Side-chain replacements in a minibinder against a cytidine deaminase family protein

Target, a cytidine deaminase family protein from Gammaproteobacteria: MTQNAWHFCFAKVYAKVLGTLAWRYVYEEGYKMFRELIELARAKLRVQEFSGKVSCGQVSAAIETASGQLFSGVCIDTSCSLGICAERNAIGTMVTEQEFKITKLVCIKGNEFIFPCGACQELLMQLHPENAELEILVNDNGSTLKLKELMPYWWGNT

Starting binder, 91 residues: SPLDDGLSPEQQRERRAESARKDEEMRQRRIAILTEIVTAVEMFLAMARGMLATARAAGDKESERMSLGAVQMIERHLAKYRALLAREEAA

Predicted complex (target, then binder):
């Protein structure tokens, strides 16, 4: 009995220590996985204003599809809500090329990674059932979240 | 490229240099954490081997079985993380 308790305690401590350290490695690995998308999104991030009523480029988005293709877009902001989110701009190009399954998404505003808005999250969920598994980069350290973690109670779940 | 970023050749070189520096910084961070993992796993392996030796000296068959299982599991983890570390160091 005492020897069994010792082996059980050893196993629990080991699992906790290894699990914590392994999780830190996963965080550091995430940036490597997203490098091309980050570069693409940053390259397009440029604020421009037109006519005093339209601006663009405050937000930039980049998408990698399951086939490995990359798509990007910038936001367009207008009076009277005629604009388009960076993500939906990128998605428009993606679907034009007949791509619907997304594996990675990066959204950048200024110097910060941001989450897609609720409307963009909804569009992503509807485009393909496997898009619930797509990974969204959340910070410079390579942390990610899956889309389904932002929408755990999505109306289309069965 | 119909959607070129408009950067000059000098600006493109600077962006590539910054990206390369960031890549190396992140690689070094991955090496550091993998080194921590290997060091920790080696420490636990030494302890598990000590437990196995103690069980064998005492003739405790149940403790020997459990300690041997722990040793074998930790050896598999060590091989995994050493391989990951070697790949990062070679990159």
């Amino acid at each position: 009995m005492t020897q069994n308790a010792w082996h059980f305690c050893f196993a629990k401590v080991y699992a906790k220590v290894l699990g914590t350290l392994a999780w830190r490695y996963v965080y550091e690995e995430g940036y490597k996985m997203f490098r091309e998308l980050i570069e693409l999104a940053r390259a397009k991030l440029r604020v421009q204003e037109f006519s005093g009523k339209v601006s663009c480029g405050q937000v930039s988005a980049a998408i990698e599809t399951a086939s490995g293709q990359l798509f990007s877009g910038v936001c367009i902001d207008t009076s009277c809500s005629l604009g388009i989110c960076a993500e939906r701009n990128a998605i428009g190009t993606m679907v034009t090329e007949q791509e619907f399954k997304i594996t990675k998404l990066v959204c950048i505003k200024g110097n910060e990674f941001i989450f897609p808005c609720g409307a963009c999250q909804e569009l992503l969920m509807q485009l393909h059932p496997e898009n619930a598994e797509l990974e969204i980069l959340v910070n410079d350290n390579g942390s990610t979240l899956k889309l389904k973690e932002l929408m755990p109670y999505w109306w289309g779940n069965t | 490229s119909p959607l070129d970023d408009g950067l000059s050749p000098e600006q493109q070189r600077e962006r590539r240099a910054e990206s390369a520096r960031k890549d190396e910084e992140m690689r070094q961070r991955r090496i550091a954490i993998l080194t921590e993992i290997v060091t920790a796993v080696e420490m636990f392996l030494a302890m598990a081997r000590g437990m196995l030796a103690t069980a064998r000296a005492a003739g405790d068959k149940e403790s020997e079985r459990m300690s041997l299982g722990a040793v074998q599991m930790i050896e598999r983890h060590l091989a995994k993380y050493r391989a990951l570390l070697a790949r990062e160091e070679a990159a």

Two binder helices lay against a helical target surface, largely hydrophobic from Trp6 to Leu21 and rich in charges from Arg24 to Glu39. All structures and binding outcomes below were computed, not measured. Each variant was compared with the parent sequence, the best design up to that point.

1. M66Q replaced a methionine on the binder's second helix that rested against target His7. The variant's predicted affinity came out even with the parent's, and it was not kept. Gln66 preserved the contact and added a hydrogen bond to His7, suggesting that either side chain suited this spot.

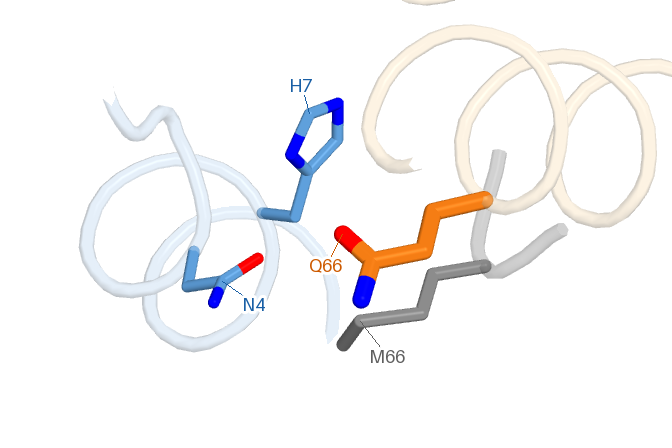
M66Q near target Asn4 and His7, with the old side chain gray, the new one orange and target residues blue. Each close-up shows one of several predicted models, with close polar atoms joined by dashes; the text follows the consensus of the predictions, so the two can differ.

2. R30L and A40F altered the first helix, where Arg30 touched target Tyr25, Glu28 and Lys32 and paired with Glu29, while Ala40 grazed Val17 and Leu21. The variant was predicted to bind more tightly and became the parent. Leu30 kept those neighbours, losing both the salt bridge and the like-charge approach to Lys32. Phe40 reached target Tyr14, Val17, Leu18 and Leu21. Better hydrophobic burial, less repulsion or both may have contributed.

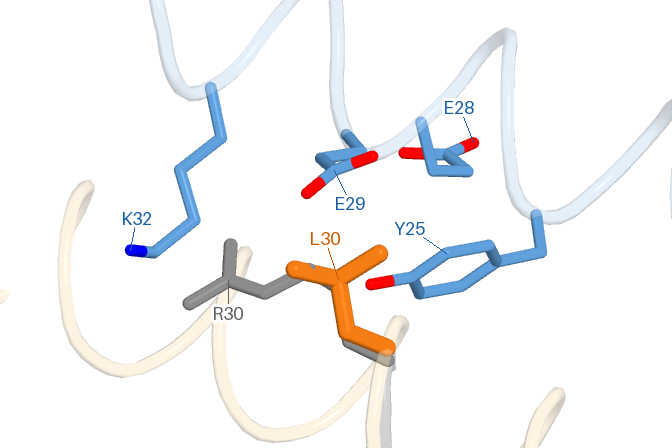
R30L near target Tyr25, Glu28, Glu29 and Lys32, with the old binder laid onto the new pose.

3. L30F and M73V replaced the leucine among target Tyr25, Glu28, Glu29 and Lys32 and a second-helix methionine touching Tyr14. Predicted affinity went down, and the pair was dropped. Phe30 met the same residues, but Val73 made no lasting contact. Crowding at position 30 or reduced cover of Tyr14 could have been responsible.

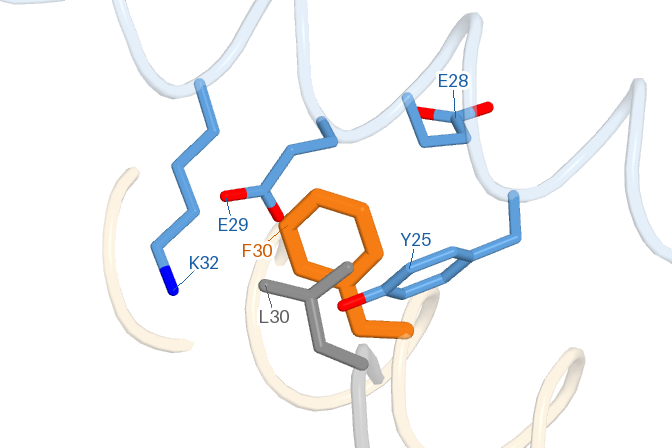
L30F near target Tyr25, Glu28, Glu29 and Lys32.

4. V41W enlarged a first-helix valine that only brushed target Tyr14 and Leu18. It made modelled binding far worse and was discarded. No reliable complex emerged, possibly because the indole ring could not fit there.

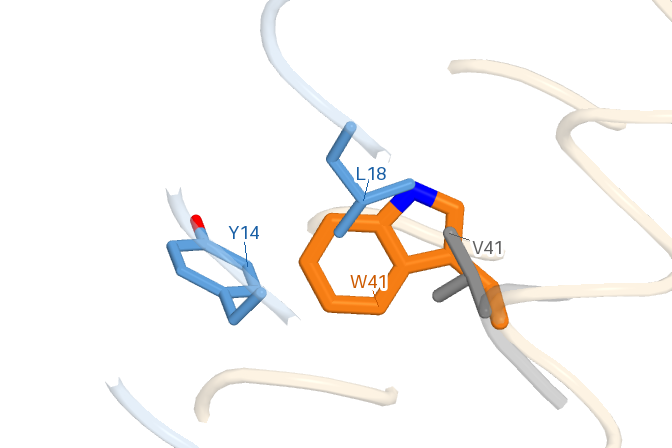
V41W near target Tyr14 and Leu18.

5. R27Q removed a first-helix charge in marginal contact with target Lys32. The change was neutral for predicted binding and was not retained. Gln27 made no persistent contact, consistent with a peripheral position.

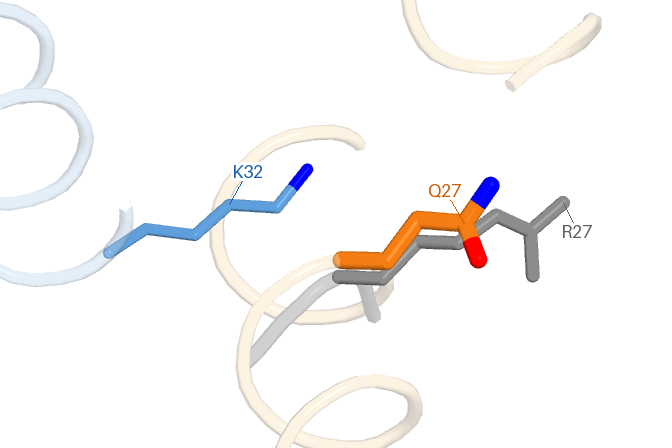
R27Q near target Lys32.

6. I33T and I74P replaced a first-helix isoleucine against target Arg24, Tyr25 and Glu28 and a second-helix isoleucine against Phe10 and Tyr14. Computed affinity came out ahead, and both were carried forward. Thr33 hydrogen-bonded to Glu28, plausibly suiting its charged surroundings. Pro74 kept only Tyr14, which binder Val41 now also met, while binder Ala70 took up Phe10. Proline may have adjusted the helix, but neither replacement was tested alone.

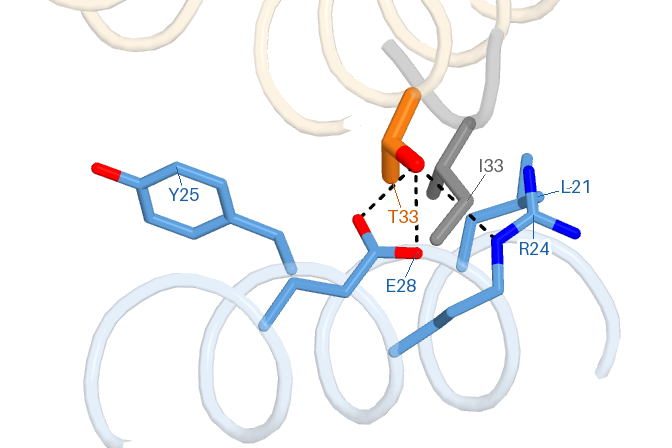
I33T near target Leu21, Arg24, Tyr25 and Glu28.

7. R13K exchanged a first-helix arginine that had no stable target contact. The variant was expected to bind much like the parent, which stayed in place. Lys13 kept the charge and likewise found no partner.

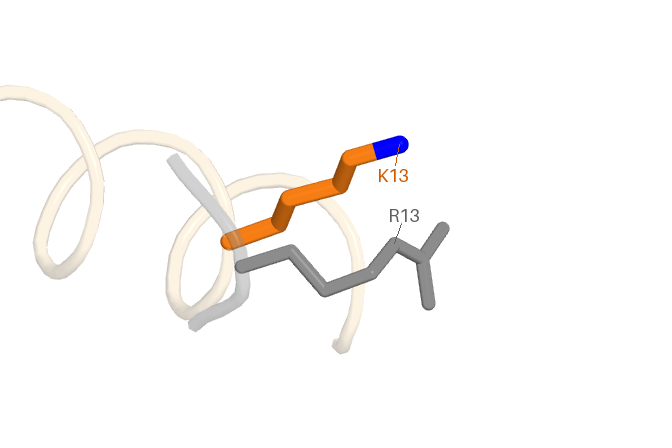
R13K, with no target residue close enough to be drawn.

8. L30Y replaced the leucine lying against target Tyr25, Glu28, Glu29 and Lys32. Predicted affinity fell sharply, and leucine was retained. The binder could not be placed with confidence, suggesting that a site that had accommodated flexible arginine lacked room for this rigid ring.

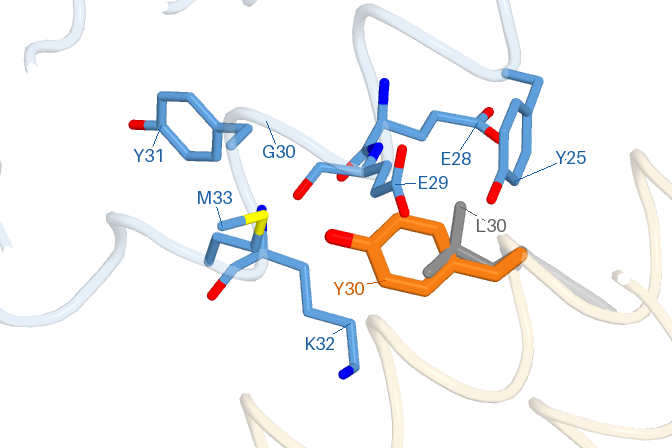
L30Y laid onto the earlier design's pose, near target Tyr25 and Glu28 through Met33.

9. S63G and H77D altered the second helix, where Ser63 skimmed target Gln3 and His7, and His77 touched Leu18 and hydrogen-bonded to Tyr14. The pair made no appreciable difference to modelled binding and was not kept. Gly63 remained marginal. Asp77 lost packing against Tyr14 but preserved the hydrogen bond and the Leu18 contact, which may have sufficed.

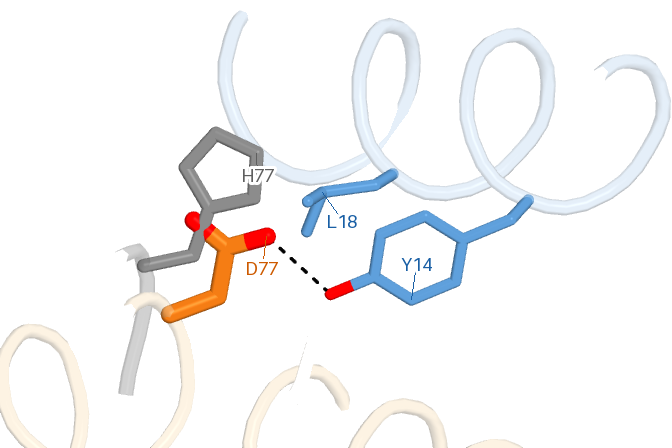
H77D near target Tyr14 and Leu18.

10. K22D and M66G replaced a first-helix lysine that lay against target Arg35 and paired with Glu39, and the methionine touching Asn4 and His7. The changes hurt predicted binding and were dropped. Asp22 still touched Arg35 but brought a negative charge near Glu39, while Gly66 scarcely reached His7. Repulsion and lost packing were both plausible causes.

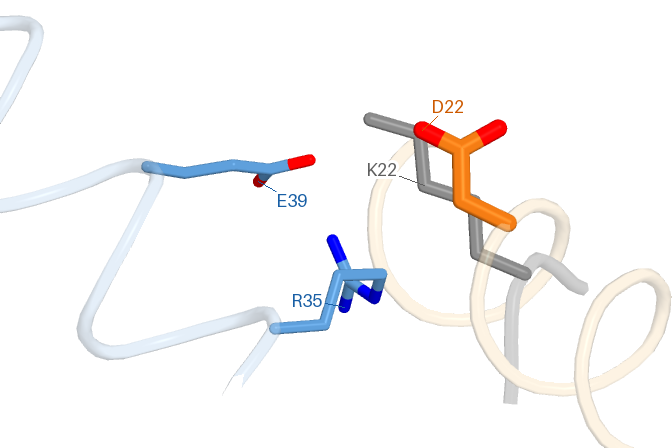
K22D near target Arg35 and Glu39.

11. S63T and H77W replaced the serine near target Gln3 and His7 and the histidine against Tyr14 and Leu18. Computed affinity came out behind, so the parent stood. Thr63 had no lasting contact, and Trp77 touched only Leu18. Losing the Tyr14 hydrogen bond, which aspartate had preserved, may have mattered, although the replacements were not separated.

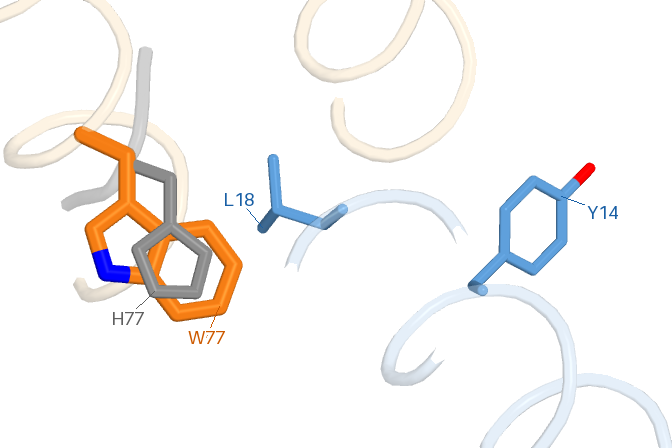
H77W near target Tyr14 and Leu18.

12. L30W and T33E replaced the leucine between target Tyr25 and Lys32 and the threonine hydrogen-bonded to Glu28. The variant was predicted to bind far more loosely and was discarded. No dependable arrangement was obtained. Excess bulk at position 30 would agree with L30Y, though Glu33 might also have repelled target Glu28.

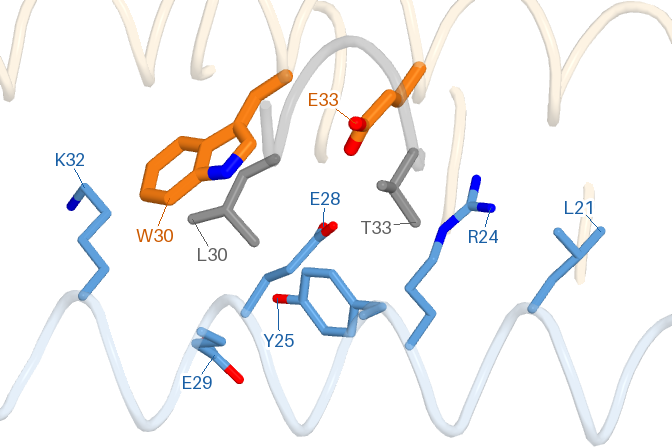
L30W and T33E laid onto the earlier design's pose, near target Arg24, Tyr25, Glu28 and Lys32.

13. P74L and Y81K changed the second helix, where Pro74 touched target Tyr14 and Tyr81 grazed Leu18 and Ala22. Predicted affinity dropped steeply, and neither was kept. Without a trustworthy complex, contacts offered no explanation. Since position 74 had tolerated isoleucine, the new charge near hydrophobic target residues was a possible cause.

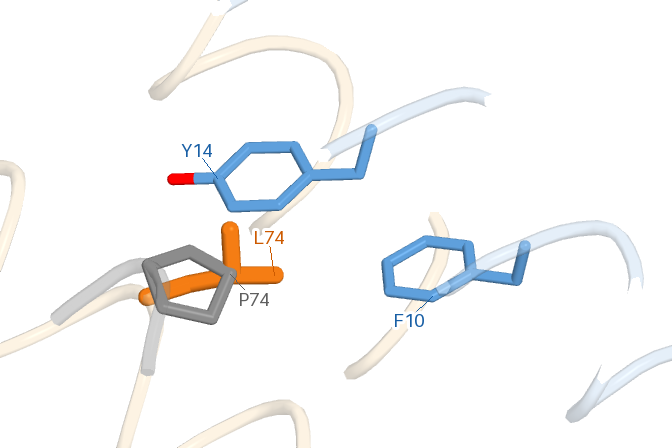
P74L laid onto the earlier design's pose, near target Phe10 and Tyr14.

14. D5E lengthened an aspartate in the binder's N-terminal loop that had no regular target partner. It improved modelled binding, and the variant became the parent. Glu5 formed a salt bridge with target Lys44, presumably through its longer reach. Binder Leu3 also met target Glu39, and binder Glu88 paired with target Lys32.

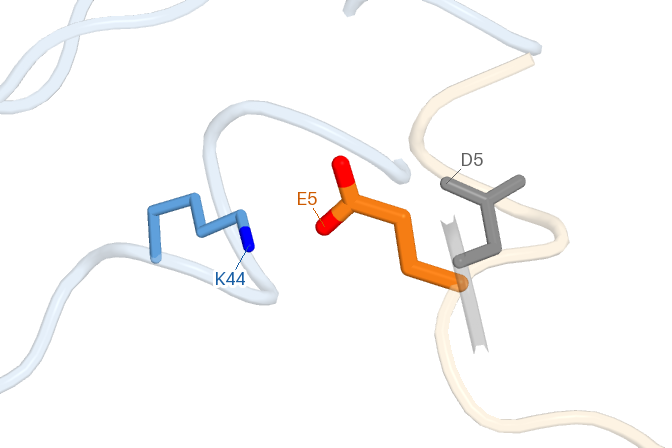
D5E near target Lys44.

15. L34G removed a first-helix side chain resting on target Tyr25. The change was neutral for predicted binding and was not adopted. Gly34 hardly touched Tyr25 and the binder's Glu5 salt bridge disappeared, but new contacts, including binder Ile37 against Tyr25, may have compensated.

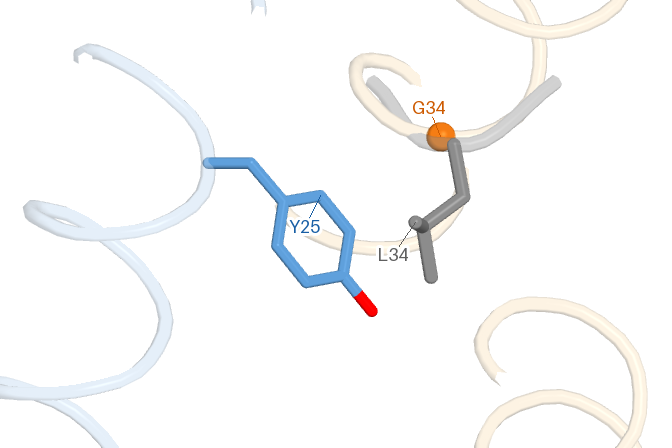
L34G near target Tyr25.

The best design was variant 14, carrying D5E, R30L, I33T, A40F and I74P: SPLDEGLSPEQQRERRAESARKDEEMRQRLIATLTEIVTFVEMFLAMARGMLATARAAGDKESERMSLGAVQMPERHLAKYRALLAREEAA

Its predicted binding was far better than the starting binder's, and its interface was modelled with confidence.

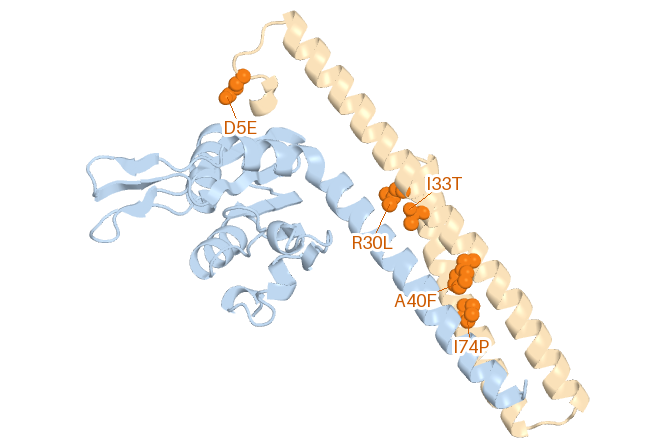
The final complex, with the target pale blue, the binder pale orange and side chains that differ from the start as orange spheres.

Overall, the predictions favored a hydrophobic binder face, with Phe40 and Phe44 covering the target from Phe10 to Leu21, and Val41, Met73 and Pro74 around target Tyr14. A hydrogen-bonding partner for that tyrosine, histidine or aspartate, appeared to suit position 77. Along the charged stretch, they favored Leu30, a small polar Thr33 and complementary charges, with binder Lys22, Asp23, Glu36 and Glu5 facing target Glu39, Arg35, Arg24 and Lys44, respectively. Of the retained replacements, only D5E was tested alone. The predictions disfavored large aromatic rings at binder positions 30 and 41 and, less certainly because the replacements came in pairs, acids at 22 or 33, tryptophan at 77, much shorter side chains at 66 or 73, and Leu74 combined with Lys81.